A minibinder against a HicB family antitoxin

We start with a 74-residue minibinder that lays its first helix and first strand against a HicB family antitoxin, from a type II toxin-antitoxin system of Bacillota. Every structure and every verdict on binding here is a computed prediction, not a measurement.

Here is the target: MYKDVYIFPAIFDYADDGISIEFPDLPGCLSCASTDEEALYMAQDVLKGFLVCMEKENEEIPKPTPLKDIKEEENQRAVLIEVCVASLREKNKNKFVKKTLSIPYYLNVEAERAGINFSQALQVALKEKLNIN

And here is the starting design: DKEEKLKEIRKIALKFLRKARRENPDDKLFFFLRIKGGYPVMIAKNISISKKVVEEFEKKVGIKIEVIPYDYFV

Here is the predicted structure of the unmutated complex.
Amino acid sequence: MYKDVYIFPAIFDYADDGISIEFPDLPGCLSCASTDEEALYMAQDVLKGFLVCMEKENEEIPKPTPLKDIKEEENQRAVLIEVCVASLREKNKNKFVKKTLSIPYYLNVEAERAGINFSQALQVALKEKLNIN
Amino acid sequence: DKEEKLKEIRKIALKFLRKARRENPDDKLFFFLRIKGGYPVMIAKNISISKKVVEEFEKKVGIKIEVIPYDYFV
């Protein structure tokens, strides 16, 4: 079951040209920043987005490594990052997209005559095909 | 091996993210190296400016990258 709040350790890697941000438990969740303040902000944003994407793909979200078990290299610092994903999850759920479709002329005429909401009808049909309520 | 190659790709991606950030200080940049499907995605506030850096990255690692607007996520 997916949570509303997650806490994961990030690694801030301080280079001459900025700060690299990655998450040991979430390979491929990457960002960067120029200052510690920005790094904290960017780490929160990338973590939130990555977790919501994992949820959408039904991927198992791994257990975070305890901060004390994270090995820091010379120019690295481990930082706990807390995020709430509920607002982003809800925003994505309520998004609408436009689709341009072609349908037979006779169906268009009949559907318009009957006052059918094309968007609603399509949503019902898709939910049935996907076995969603 | 495959895991070591992916680790190297992530190091290169972080370097390119820092480069893109320096060229566009107000941009919000991340890579998602998606576990499923393996499609790396760059999230950028200013997609047109970041495209140059993405093309350099694609040449170096041989992977196609999708760039998505930052406002899509916030």

From the binder's helix, Arg10, Leu14 and Leu17 gather around target Leu30, while Arg18 and Arg22 pair with target Asp17, and Arg21 with target Glu38. The binder's strand rests Phe30 and Phe32 on a target helix, from Asp45 to Cys53. Each variant changes the working design, meaning the best binder so far.

We begin with phenylalanine 30 to methionine plus phenylalanine 31 to leucine, which leave the predicted hold on the target tighter. Met30 lies against target Asp45 and Val46, as the ring did. Leu31 still touches target Leu30 and adds a hydrogen bond between their backbones. Slimmer side chains may let the strand settle closer, though we cannot credit either alone. Both enter the working design.

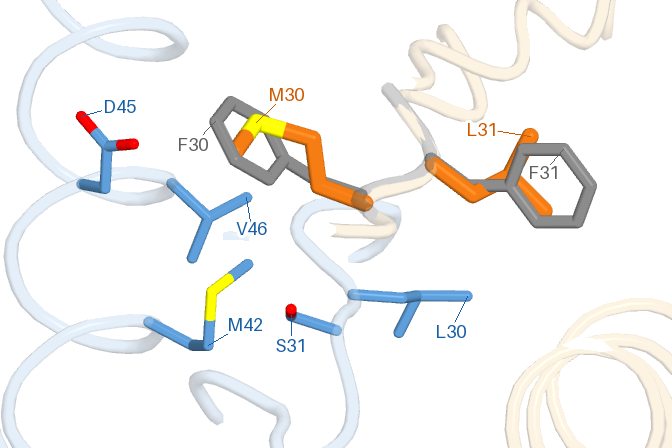
Phenylalanine 30 to methionine and phenylalanine 31 to leucine near target Leu30, Asp45 and Val46, with old side chains gray, new ones orange and target residues blue. In every panel, a dashed line is a polar contact in that particular model; the discussion ignores those that don't recur across predictions.

The variant with leucine 14 to glutamate is predicted to bind worse than the working design. Leucine covers target Ser20 and Leu30, whereas glutamate gives up that packing and comes near target Glu22. Lost nonpolar contact and repulsion between the acids probably both count, and leucine stays.

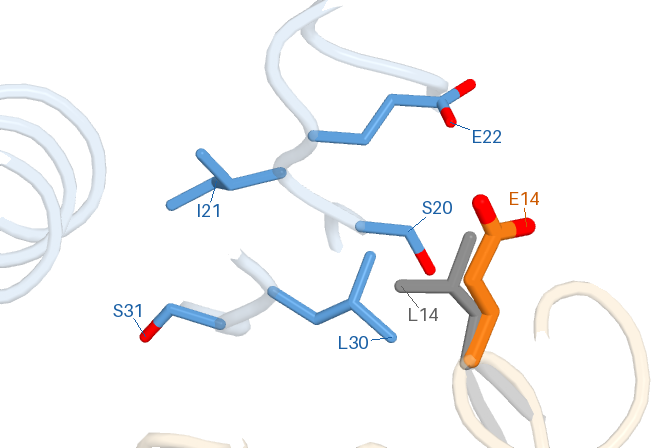
Leucine 14 to glutamate, beside target Ser20, Glu22 and Leu30.

Applied to the working design, arginine 21 to lysine favors binding in the model. Lysine keeps the contact with target Cys32 and the salt bridge to target Glu38, but drops a hydrogen bond to target Ser34. Binder Leu29 now reaches Cys32 too, while binder Phe73 leaves target Cys53. Perhaps the smaller charged group makes room for closer packing. We carry lysine forward.

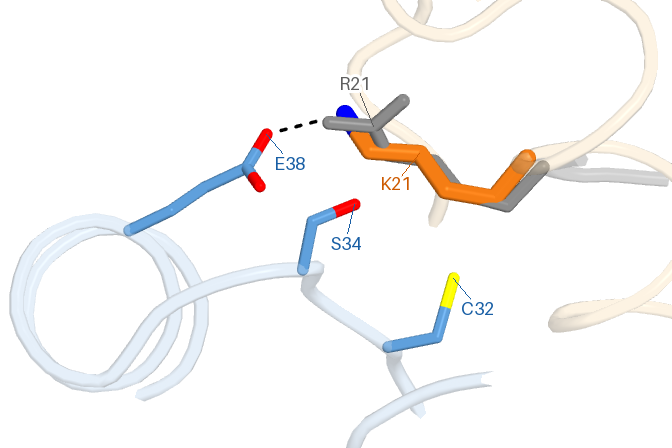
Arginine 21 to lysine, with target Cys32, Ser34 and Glu38.

Leucine 33 to isoleucine leaves the computed hold about where it was. Either residue touches target Leu30 and bonds through its backbone to target Gly28, an interaction that plausibly cares little where the side chain branches. We keep leucine.

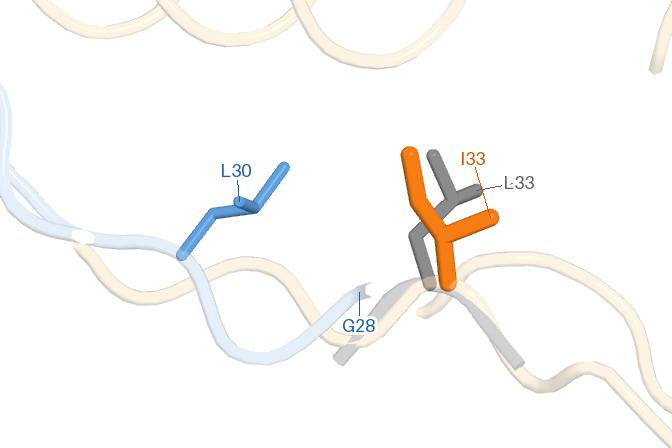
Leucine 33 to isoleucine, near target Gly28 and Leu30.

With phenylalanine 32 to isoleucine, the variant is expected to bind about as well as the working design. The ring spans target Val46, Gly49, Phe50 and Cys53, while isoleucine reaches only Gly49 and Phe50. Binder Met30 picks up target Met42, which may compensate. Phenylalanine remains.

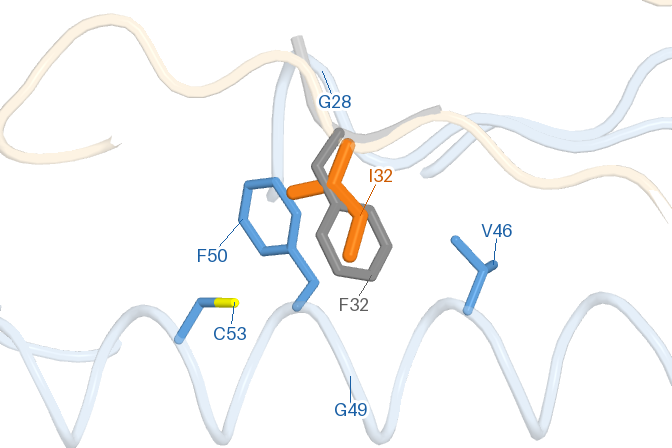
Phenylalanine 32 to isoleucine, facing target Val46, Gly49, Phe50 and Cys53.

Glutamate 56 to methionine is predicted to favor binding. This position is on the binder's second helix, where neither residue makes lasting contact with the target, so the contacts do not explain the gain. Methionine joins the working design.

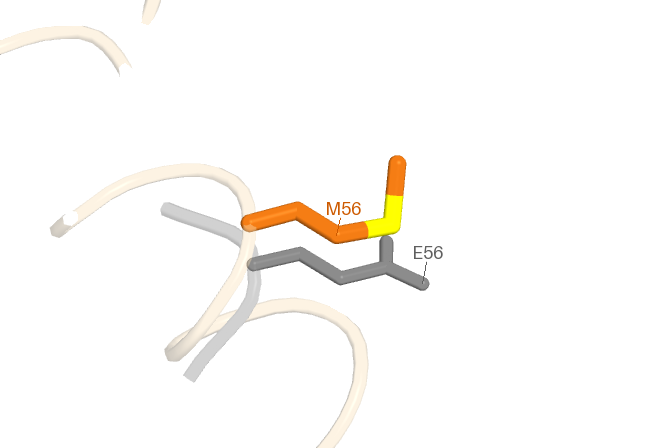
Glutamate 56 to methionine, with no target residue near enough to draw.

Lysine 28 to glycine with valine 74 to asparagine leaves the modelled hold looser. In the loop before the strand, lysine lies across target Tyr41 and Met42, while glycine only grazes Met42. At the binder's tail, a backbone hydrogen bond moves from target Lys91 to Lys93, and asparagine meets target Asn133. Losing the lysine's packing is a plausible cost, but the two effects are not separated. Neither substitution is kept.

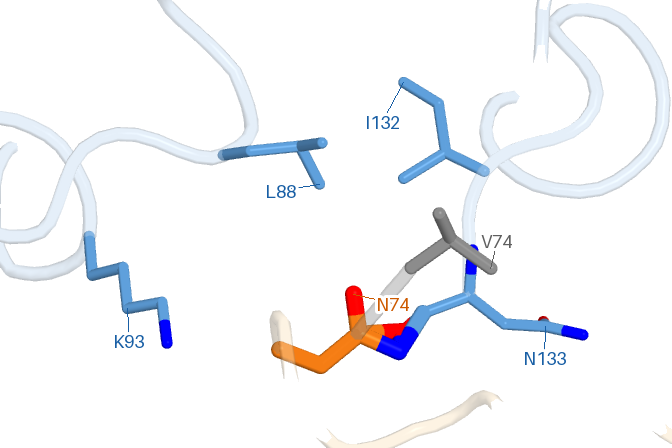
Valine 74 to asparagine near target Leu88, Lys93 and Asn133, with the old binder laid onto the new pose.

Phenylalanine 32 to isoleucine returns, now alongside binder Met56, and is predicted to bind worse than the working design. Contact with target Val46 and Cys53 goes again, and this time binder Leu33 also loses target Leu30, with no new contact in exchange. The smaller side chain seems tolerable at best, so the ring stays.

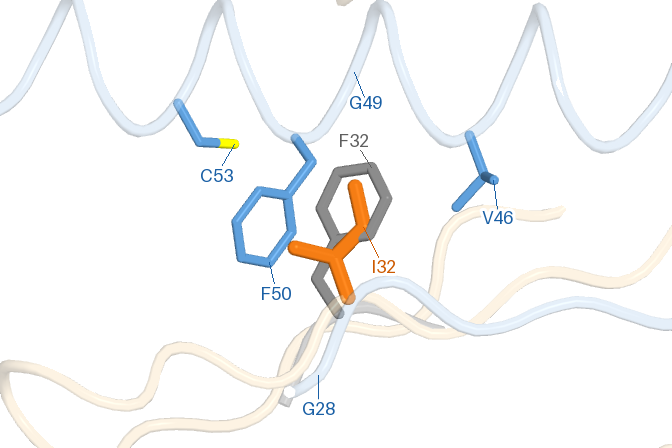
Phenylalanine 32 to isoleucine, among target Gly28, Val46, Phe50 and Cys53.

Lysine 28 to glycine with phenylalanine 73 to asparagine disfavors binding in the model. Glycine again gives up target Tyr41 and most of the contact with Met42. Either residue at binder position 73 only skims the target, but neighboring Val74 loses its hydrogen bond to target Lys91. Suspicion falls on the glycine, though it is never tested alone. We pass over this pair.

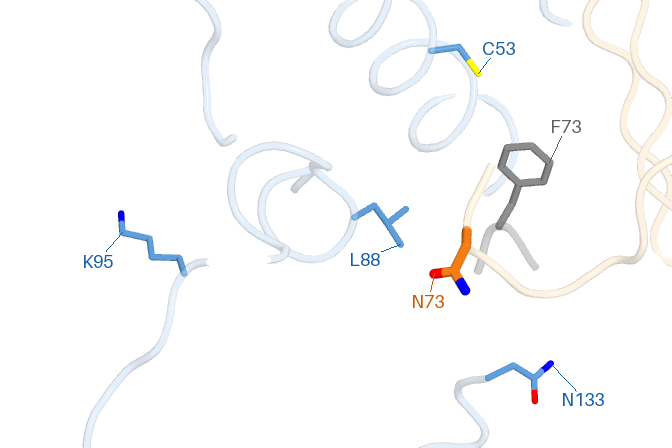
Phenylalanine 73 to asparagine, near target Leu88, Lys95 and Asn133.

Arginine 22 to glutamine loosens the predicted hold relative to the working design. Both side chains rest against target Asp17, so the contacts alone show no reason. A positive charge probably suits that acidic neighbor even without a steady salt bridge, and we retain arginine.

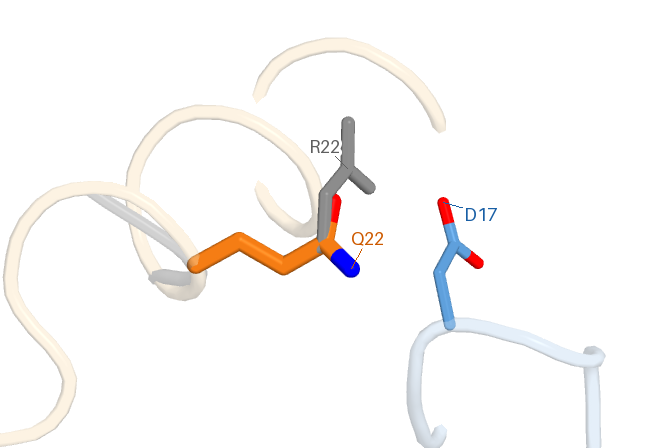
Arginine 22 to glutamine, beside target Asp17.

The variant with arginine 18 to tyrosine is predicted to bind far worse. Arginine makes a salt bridge to target Asp17 and a hydrogen bond to target Ser20. Tyrosine preserves the packing against target Ala15, Asp17 and Gly18, and hydrogen bonds to the latter two, but its neutral hydroxyl apparently cannot replace the charged group. The tail's bond to target Lys91 also goes. Arginine stays.

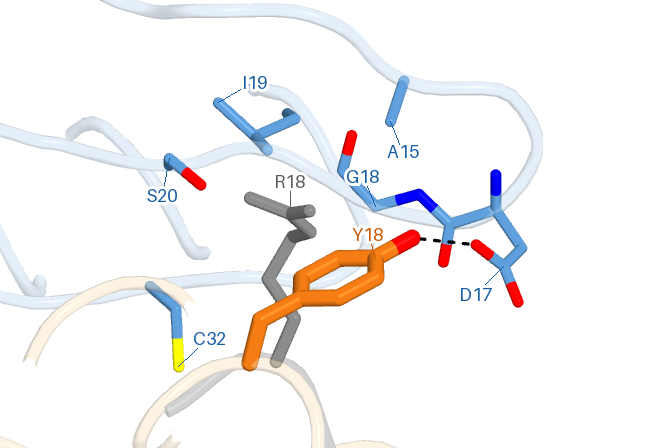
Arginine 18 to tyrosine, with target Ala15, Asp17, Gly18 and Ser20.

Applied to the working design, lysine 51 to glutamate is computed to disfavor binding. Neither residue has a steady target partner from its place on the second helix. Elsewhere, binder Lys28 gains a salt bridge to target Glu38, but Leu31 loses its packing against target Leu30, and the tail loses hydrogen bonds to target Asp45 and Lys91. The effect looks indirect, perhaps from adding negative charge opposite an acidic target. We keep lysine.

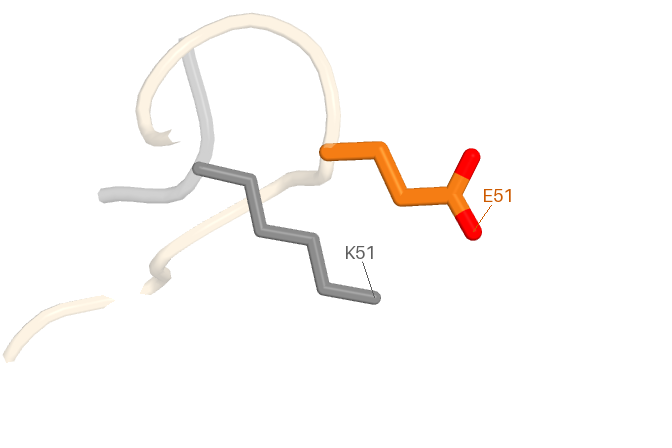
Lysine 51 to glutamate, with the old binder laid onto the new pose and no target residue in range.

Alanine 13 to isoleucine with phenylalanine 73 to asparagine leaves the predicted hold far looser. Isoleucine presses on target Leu30, which alanine hardly reaches, while binder Leu31 and Leu33 stop packing there. Asn73 stays marginal, and target Asp45 trades binder Tyr70 for Tyr72 and Lys45. Crowding around Leu30 may displace the strand, though the rearranged tail could also matter. Both substitutions are dropped.

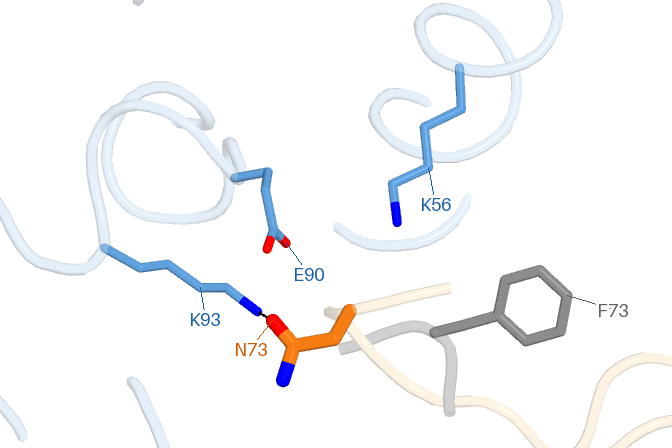
Phenylalanine 73 to asparagine near target Lys56, Glu90 and Lys93, with the old binder laid onto the new pose.

With leucine 29 to phenylalanine and arginine 34 to leucine, the variant is expected to bind worse. Position 29 keeps its backbone bond to target Ser31 and its contact with target Cys32. Arg34 lies along target Phe50, Cys53 and Met54 and pairs with Glu59, whereas leucine retains only Phe50. The lost reach and charge seem the likelier cause, and we take neither change.

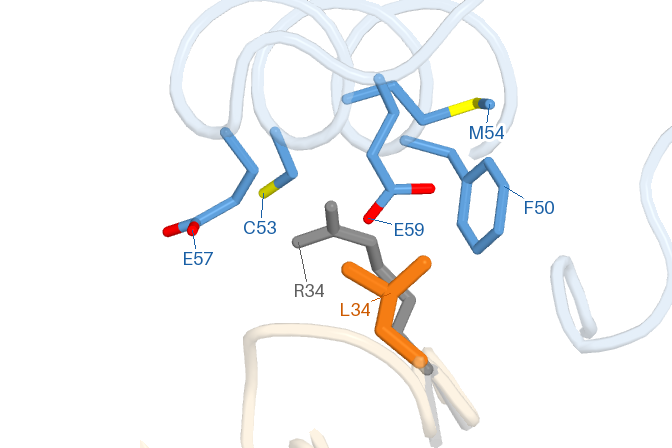
Arginine 34 to leucine, facing target Phe50, Cys53, Met54 and Glu59.

Arginine 18 to tyrosine with phenylalanine 73 to tyrosine strongly disfavors modelled binding. Tyr18 hydrogen bonds to the target backbone from Gly18 to Ser20, and Tyr73 to that of Gly49. But target Asp17 loses both its salt bridge and its contact with binder Arg22. Since Tyr18 alone already brings a large predicted loss, it probably dominates here. The working design stands.

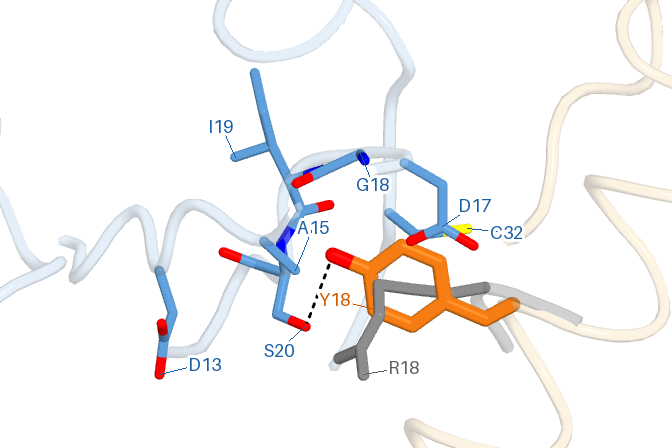
Arginine 18 to tyrosine, beside target Asp17, Gly18, Ile19 and Ser20.

Leucine 14 to serine with arginine 22 to lysine leaves the computed hold looser. Serine scarcely reaches target Ser20 and Leu30, and lysine only brushes target Asp17. Both replacements are shorter, and either thinned contact could be responsible. Neither is carried forward.

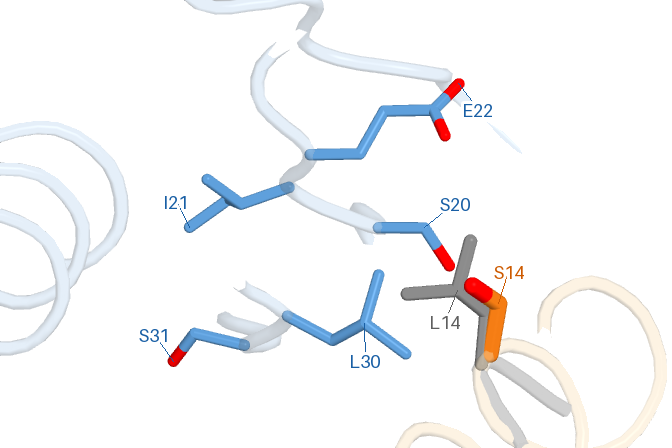
Leucine 14 to serine, near target Ser20 and Leu30.

The variant with alanine 13 to valine and aspartate 71 to serine is predicted to bind worse. Valine meets target Leu30, and serine gives up a faint contact with target Lys91. Binder Arg10 exchanges target Pro27 for a salt bridge to Glu22, and binder Arg34 lifts off target Phe50 and Cys53. Bulk at position 13 may again be shifting the fit, although it is not isolated. We leave both out.

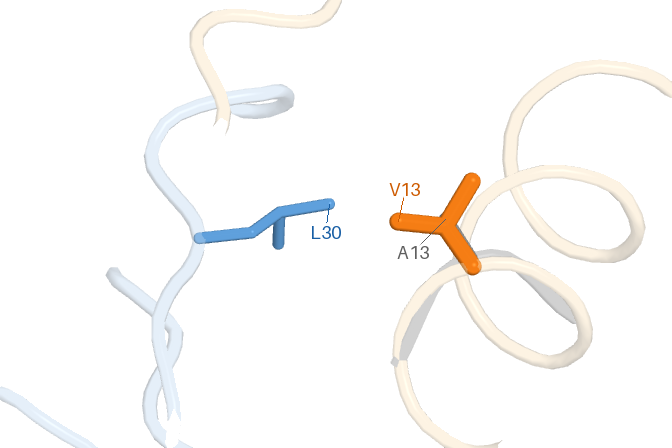
Alanine 13 to valine, beside target Leu30.

The best design overall therefore carries phenylalanine 30 to methionine, phenylalanine 31 to leucine, arginine 21 to lysine and glutamate 56 to methionine. It is predicted to bind far better than the start, with a confidently modelled interface.

Here is its sequence: DKEEKLKEIRKIALKFLRKAKRENPDDKLMLFLRIKGGYPVMIAKNISISKKVVEMFEKKVGIKIEVIPYDYFV

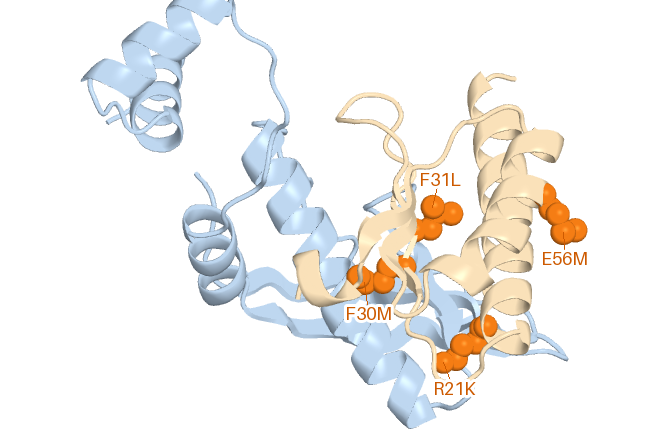
The whole final complex, with the target pale blue, the binder pale orange and the side chains that differ from the start as orange spheres.

So what does this target want? The predictions favor a close nonpolar fit around its Leu30, supplied by binder Leu14, Leu17, Leu31 and either leucine or isoleucine at 33, with backbone hydrogen bonds to target Gly28, Leu30 and Ser31. Against the target helix, they favor binder Met30, tested only together with Leu31, and the broad ring of Phe32.

Around that center, they favor long, positive binder side chains: above all Arg18 at target Asp17, with Arg22 beside it, then Lys21 at target Glu38, and probably Arg34 at target Glu59 and Lys28 across target Tyr41 and Met42. Away from the interface, they prefer binder Met56 and Lys51, for reasons that remain unclear. They argue against an acid at binder position 14 and tyrosine at 18, and, on the weaker evidence of paired substitutions, against serine at 14, glycine at 28 and extra bulk at 13.